The site on this bacterial fibronectin type-III domain-containing protein posed a problem of mixed chemistry. One loop was acidic and polar, while a neighbouring stretch offered only small, uncharged side chains. A nanobody had to make up for the water it displaced from the first while finding some purchase on the second.

The target sequence was: MRAYNAGGNSDFSNTASATTFTPPSPPPAPSGLTATAVSASQINLTWTDNSDNEDGFRIERKKGSGGIWSQITTVGAGVTAYSNTGLSRRTTYYYRVRAYNSGGNSNYSNQATAKTL

The starting nanobody was: EVQLVESGGGLVQAGGSLRLSCAASGSLSDSDKNRWYRQAPGKQRELVASIRSDGTIYYVDSVKGRFTISRDNAENTLYLQMNSLKPEDTAVYYCWDVVPGVPPGVYWGQGTQVTVSS

Co-folded model of the target and the binder:
């Protein structure tokens, strides 16, 4: 009896079927990331999507130059903008973005920075 | 706003061919990328093929050499020619469009069923 789960590599060992199990190559990295402060609490991001096989993009942020990077959200395939809200005023944030698919993550984009008003 | 309507799905025997069409209500010449996705029962939606405005084409490995993506900007239509069909190709096929902007416009069709019998 065939297994019905066709997830990633670990899933192939448990749920293999007659279909292909090769994950796609990870996408290429985004580029041209720009961060623009638009208020005391919001920074808008835009970037160039260089990928033909992404499932989406992961957005990471840190607060201040000495902060710790964390993933704050993901956005879907073909999306090249994000409005980061709820930020502290007069605060510098750094951003980086990477594309992803079931085969993994790309390298990061350039970093972008902006200081809220 | 862009509406996408797929057609050309149906029942076909293994080894057969189908041509899917996706009629767009907006101009495809404004699109950055167009894609076909598919979703088999109980599985996640997966990319099948992608075409950029500059003509760059990508296929997932499972369809290379069998499927051909194309678009006709004069007819405002995206196509997927599917040859040498296998039962594993059975799925709902979706057309997808992205139009540049801030934010970009991302659009999905309603899907067309393709069923490949042995």
């Amino acid at each position: 009896m065939r297994a019905y789960n066709a997830g990633g590599n670990s899933d192939f060992s448990n749920t293999a079927s007659a279909t292909t199990f090769t994950p796609p190559s990870p996408p290429p990295a985004p580029s041209g990331l720009t961060a623009t402060a638009v208020s005391a609490s919001q920074i808008n991001l835009t970037w160039t999507d260089n990928s033909d096989n992404e499932d989406g993009f992961r957005i990471e942020r840190k607060k201040g130059s000495g902060g710790i990077w964390s993933q704050i959200t993901t956005v879907g395939a073909g999306v090249t903008a994000y409005s980061n809200t709820g930020l502290s005023r007069r605060t510098t944030y750094y951003y980086r973005v990477r594309a992803y698919n079931s085969g993994g993550n790309s390298n990061y984009s350039n970093q972008a920075t902006a200081k809220t008003l | 706003e862009v509406q996408l309507v797929e057609s050309g799905g149906g029942l076909v025997q293994a080894g057969g061919s189908l041509r899917l069409s996706c009629a767009a209500s907006g101009s495809l010449s404004d699109s950055d990328k167009n894609r076909w996705y598919r979703q088999a029962p109980g599985k996640q939606r997966e990319l099948v093929a992608s075409i950029r405005s500059d003509g760059t084409i990508y296929y997932v490995d499972s369809v290379k050499g069998r499927f051909t993506i194309s678009r006709d900007n004069a007819e405002n239509t995206l196509y997927l020619q599917m040859n040498s069909l296998k039962p594993e190709d059975t799925a709902v096929y979706y057309c997808w469009d992205v139009v540049p902007g801030v934010p970009p416009g991302v659009y999905w069709g309603q899907g067309t069923q393709v069923t490949v019998s042995s």

Every structure and effect on binding described here came from a prediction model, so each is a presumably reasonable guess and none is a measurement. Residues are numbered sequentially along each chain, without an antibody numbering scheme.

At the start, the binder's K33 and R35 in CDR1 and R52 in CDR2 made salt bridges and backbone hydrogen bonds along the target loop from D49 to E54. Binder Y58 and framework L47 lay against the same loop, and CDR3 covered target A77 to V79. Each variant was built on the running best and compared with it.

In this model, R52G/V98N appeared to leave the binder far worse at binding the target. Binder R52 had paired with target D52 and hydrogen-bonded to the backbone of D49, N50 and S51, while V98 in CDR3 had rested on target G78. The variant had no reliable pose. Glycine could replace none of the arginine's bonds, though the paired mutations left the blame unassigned.

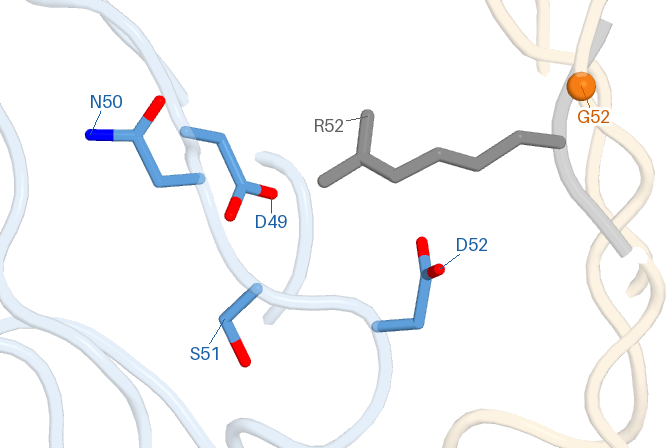
R52G is shown near target D49, N50, S51 and D52, with the old side chain gray, the new one orange and target residues blue. Only one of the repeated predictions is pictured each time, with dashes for its possible hydrogen bonds; the discussion ignores those that don't recur across predictions.

With P104W, the running best was predicted to be outperformed as a binder. The CDR3 proline had lain against target V79; tryptophan met T80 instead, and binder R35 gained a hydrogen bond to the target's S51 backbone. A broad ring plausibly covered this stretch of small residues better. P104W was carried forward.

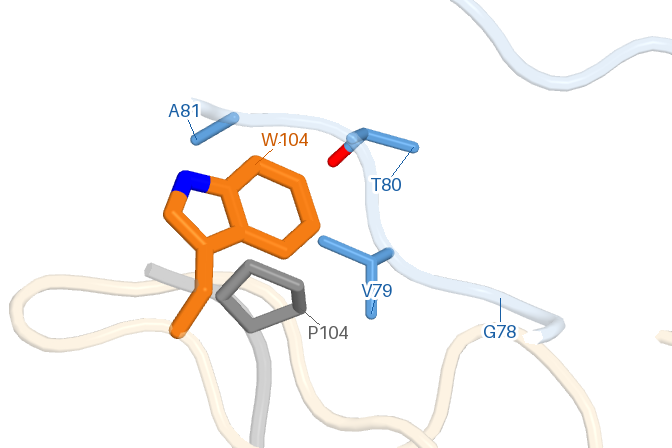
P104W is shown beside target G78, V79, T80 and A81.

The model suggested that S50H left affinity far lower than before. This CDR2 serine had only grazed target D52, yet with histidine no dependable pose emerged. A ring may have been too bulky so close to the acidic loop.

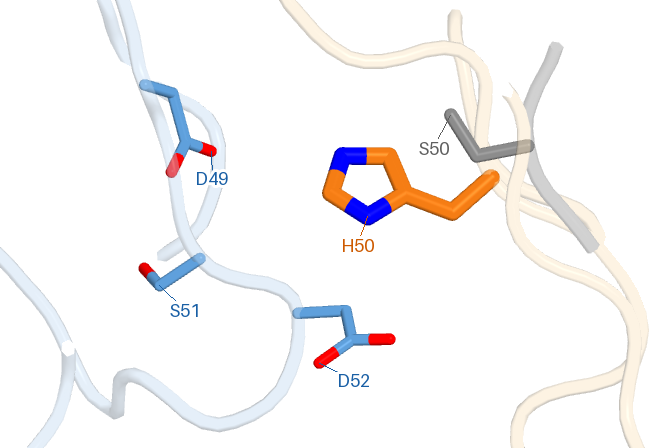
S50H is shown beside target D49, S51 and D52.

In the presence of W104P/G105K, predicted binding appeared diminished. Proline still reached target T80, as tryptophan had, and neither glycine nor lysine at binder position 105 engaged the target steadily. The contacts therefore explained little, and either CDR3 mutation could have been responsible.

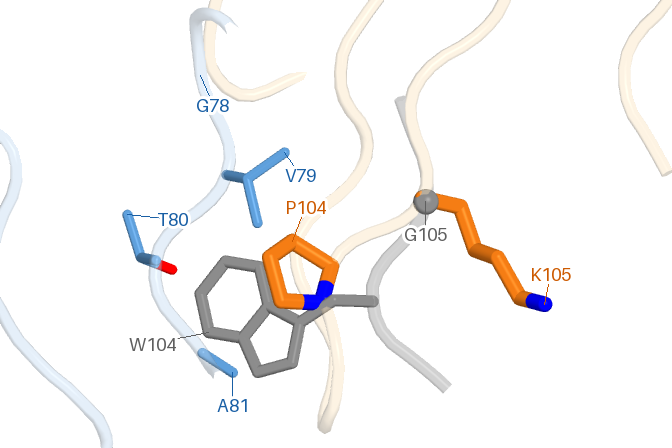
W104P/G105K is shown with target G78, V79, T80 and A81.

Against the running best, the Y58R variant lost heavily on predicted affinity. The CDR2 tyrosine had rested on target D52 and N53, and arginine gave no trustworthy pose. Positive charge near an acidic loop was evidently not enough; the flat ring probably supplied a fit that a flexible chain could not.

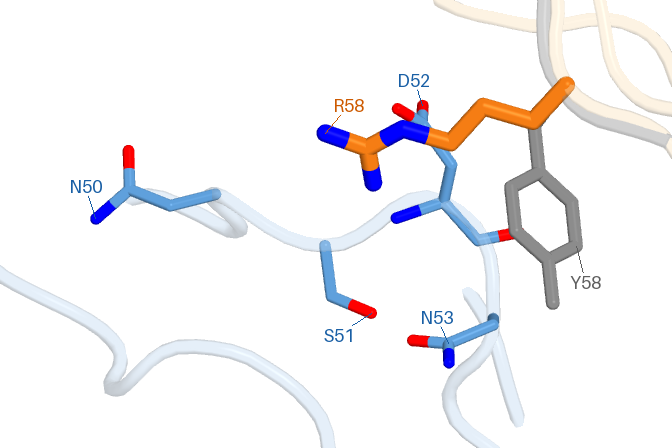
Y58R, laid onto the earlier pose, is shown with target N50, S51, D52 and N53.

The computed affinity conferred by R52K trailed that of the running best by a wide margin. Arginine had bridged to target D52 and bonded to the N50 backbone, whereas the lysine variant could not be placed with confidence. Lysine keeps the charge but lacks the planar guanidinium group, which can donate hydrogen bonds in several directions.

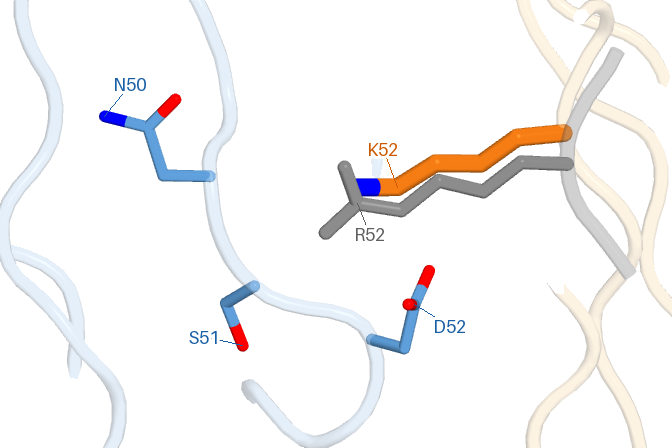
R52K is shown beside target N50, S51 and D52.

R35E appeared to make the modelled binder much worse at binding. Binder R35 had formed a salt bridge with target E54, bonded to the S51 backbone and leaned on D52. No convincing pose survived, consistent with placing an acid among acids.

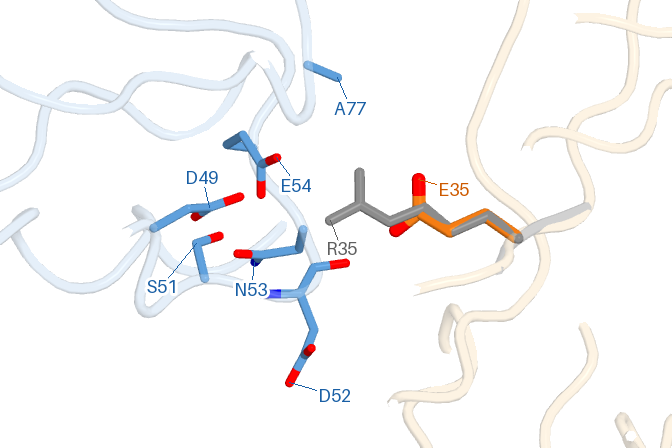
R35E, laid onto the earlier pose, is shown near target S51, D52 and E54.

Had R35Q gone ahead, the running best would have been by far the better binder, according to the model. Glutamine can donate hydrogen bonds but cannot form the salt bridge to target E54, and the pose was again uncertain. Repulsion alone thus seemed insufficient to explain the glutamate result.

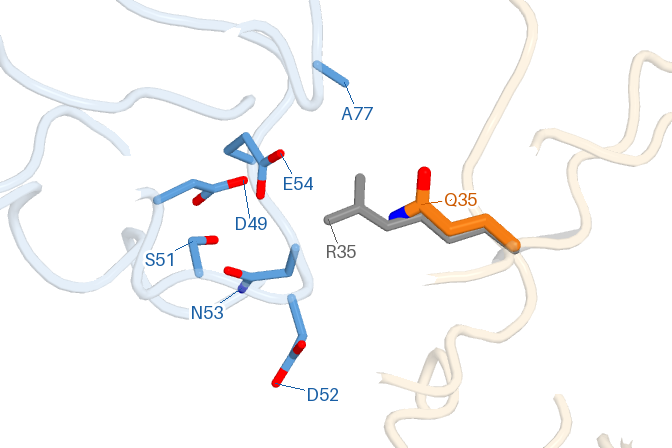
R35Q, laid onto the earlier pose, is shown near target S51, D52 and E54.

The model suggested that R35K also left affinity much lower. Even with the positive charge preserved, no reliable pose was found. Together, these substitutions implied that arginine's reach and geometry let it engage target E54 and the loop backbone at once.

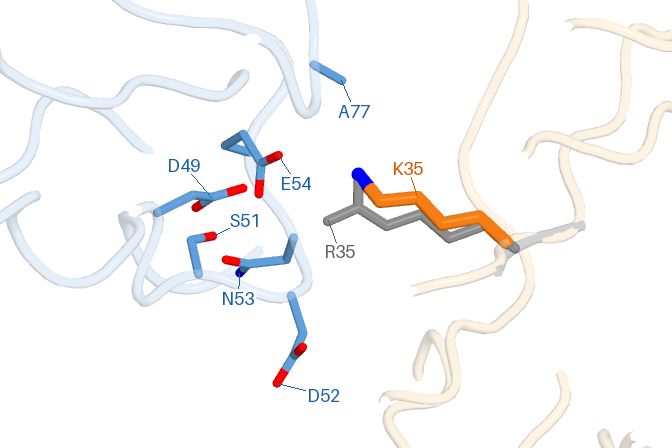
R35K, laid onto the earlier pose, is shown near target S51, D52 and E54.

With V106E, binding appeared enhanced in the model. The CDR3 valine had touched target G78 and V79, while glutamate had no lasting partner, and the pose shifted. Binder K33 gained a salt bridge to target E54 and contact with G78, and binder R35 switched its backbone bond from S51 to D52. Meanwhile, binder R52 lost its bond to target N50, and binder W96 left G78. The benefit may have come from this reseating, since the glutamate's own contacts did not explain it. V106E was kept.

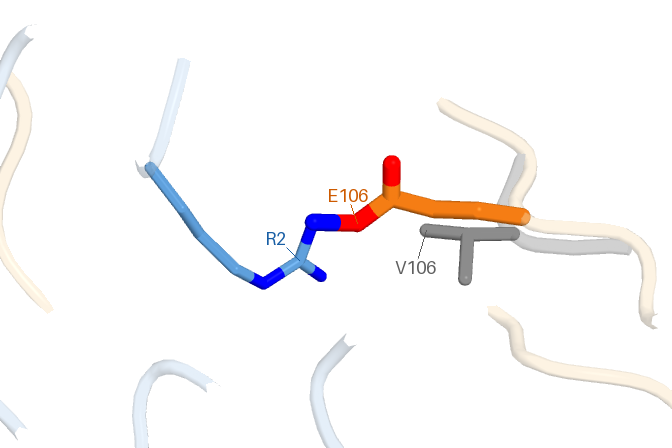
V106E is shown with target R2, the old binder laid onto the new pose.

The W96V variant lost badly to the running best on predicted affinity. Tryptophan at the base of CDR3 had lain against target A77, and valine yielded no credible pose. The smaller side chain may have fallen short of the alanine or given the binder's loop less support.

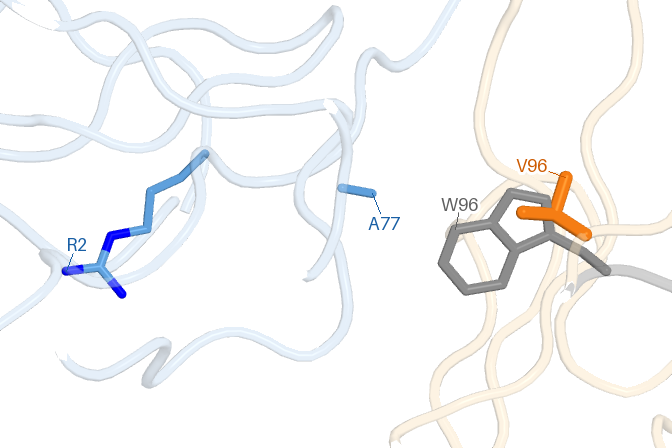
W96V is shown with target R2 and A77.

The predicted affinity conferred by D32E/T56R exceeded that of the running best. In CDR2, threonine had only brushed target D52; arginine formed a salt bridge with it and bonded to the N50 backbone. Binder R52 gave up its salt bridges to target D49 and D52, and W104 gained contact with target G78. In CDR1, E32 just reached G78, where aspartate had made no steady contact. The arginine offered the likelier explanation, but this variant could not separate the mutations. Both were carried forward.

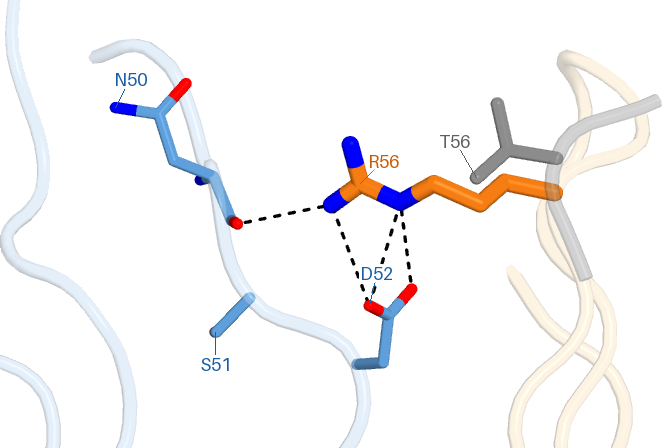
T56R is shown beside target N50, S51 and D52.

In this model, K33D appeared to leave the binder far weaker. Lysine had bridged target D49 and E54, bonded to the S51 backbone and touched G78. Aspartate gave no dependable pose, presumably because it replaced attraction to both acids with repulsion.

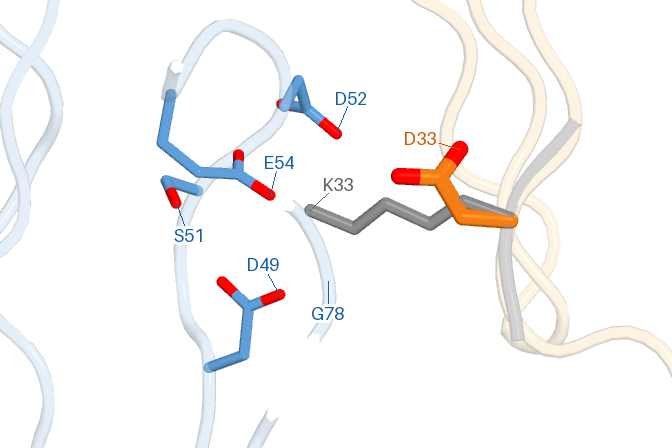
K33D, laid onto the earlier pose, is shown near target D49, S51, E54 and G78.

Had R52L been adopted, the running best would have been predicted to bind far better. Leucine lay against target D52 but could not reproduce arginine's hydrogen bonds to the D49 and S51 backbone. New bonds from binder S50 and R56 to the target backbone did not compensate. Even without its salt bridges, R52 seemed valuable as a hydrogen-bond donor.

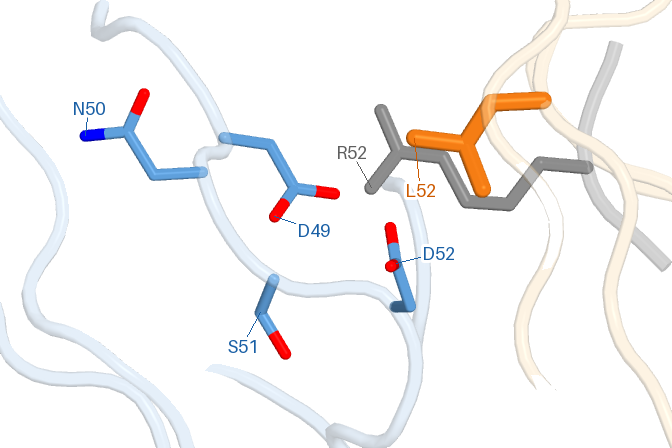
R52L is shown beside target D49, N50, S51 and D52.

The model suggested that Y58E left affinity far below its previous level. Glutamate kept contact with target D52 but not N53, and brought like charges together. The pose moved, and binder R52 lost its bond to target S51. Since arginine had also fared poorly here, losing the ring probably mattered alongside the repulsion.

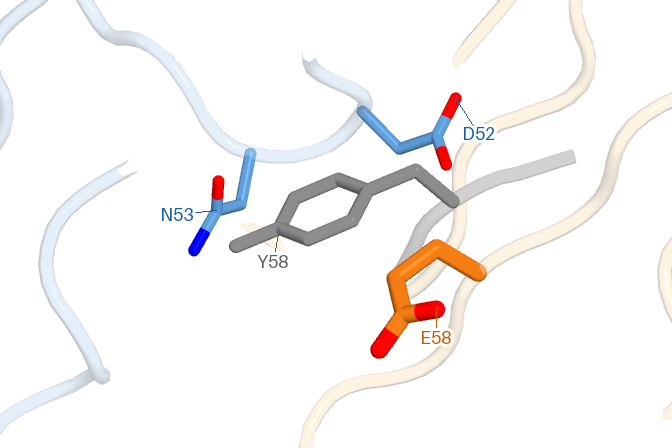
Y58E is shown beside target D52 and N53.

In the presence of R52F/Y58R, modelled binding appeared greatly diminished, and the pose was unreliable. The variant gave up both arginine's bonds to the target D49 and S51 backbone and tyrosine's contact with D52 and N53. Keeping a ring and a positive charge in CDR2 apparently did not help when their places were exchanged.

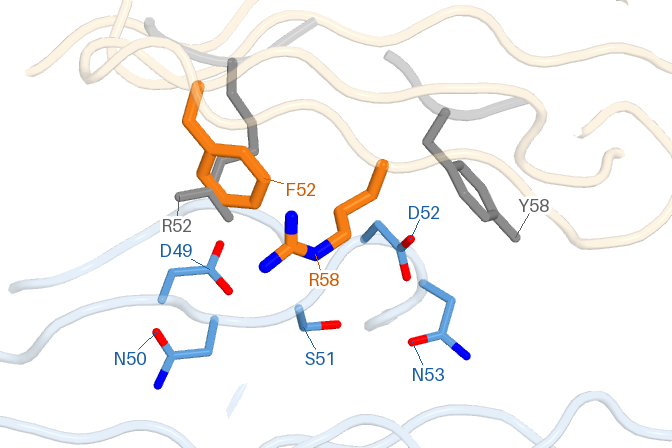
R52F/Y58R is shown with target D49, N50, S51, D52 and N53.

Against the running best, the W104P variant lost on predicted affinity. Tryptophan had by then spanned target G78, V79 and T80, whereas proline met only V79. This isolated reversal supported the idea that broad coverage helped.

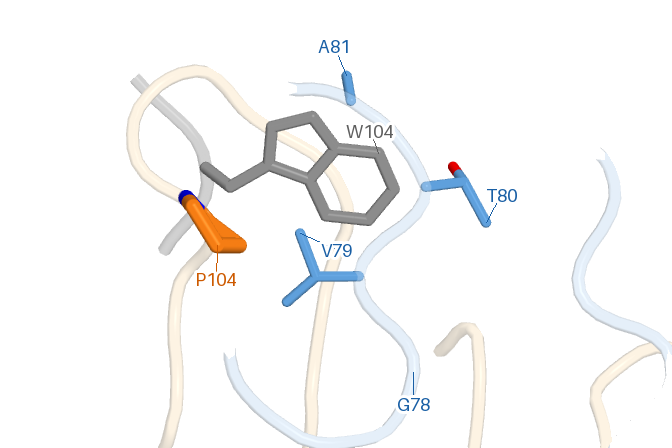
W104P is shown beside target G78, V79, T80 and A81.

The computed affinity conferred by R56T/W104P trailed that of the running best by a long way. Proline again met only target V79, while threonine lost arginine's salt bridge to target D52 and its bond to N50. The pose shifted, and binder R52 recovered a salt bridge to D52 without rescuing the variant. The loss was larger than with W104P alone, suggesting that R56 contributed in its own right.

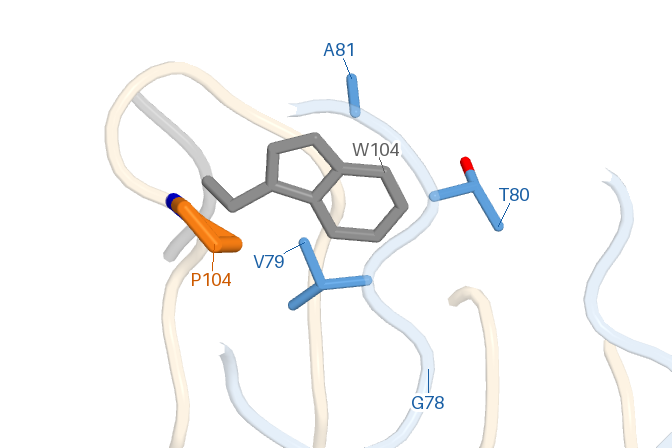
W104P from the double variant is shown beside target G78, V79, T80 and A81.

The best design overall carried D32E/T56R/P104W/V106E. It had a confidently modelled interface and was predicted to bind far better than the starting nanobody.

Its sequence was: EVQLVESGGGLVQAGGSLRLSCAASGSLSDSEKNRWYRQAPGKQRELVASIRSDGRIYYVDSVKGRFTISRDNAENTLYLQMNSLKPEDTAVYYCWDVVPGVPWGEYWGQGTQVTVSS

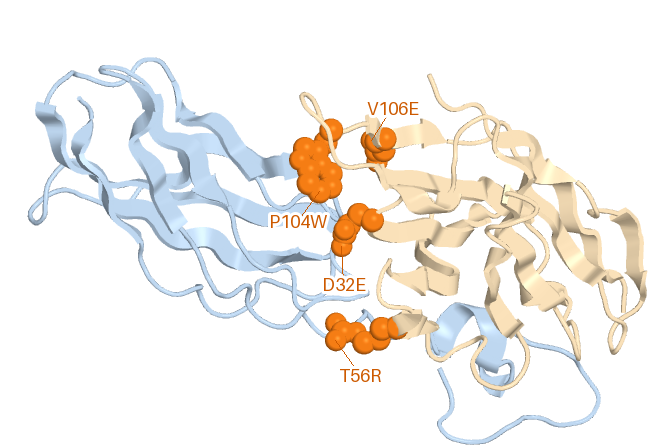
The whole final complex is shown with the target pale blue, the binder pale orange and the side chains that differ from the start as orange spheres.

For this target, the predictions favored positive side chains that could also bond to the backbone of the D49 to E54 loop: lysine at binder position 33 and arginine at 35, 52 and 56. They favored aromatic surfaces alongside, with binder Y58 on target D52 and N53, W96 on A77, and W104 across G78 to T80. Glutamate was preferred to valine at binder position 106, apparently indirectly, while the value of E32 remained untested alone. The changes to avoid were acids at binder positions 33, 35 and 58, histidine's bulk at 50, loss of the aromatic rings, and any of the tested replacements for R35 or R52, even lysine.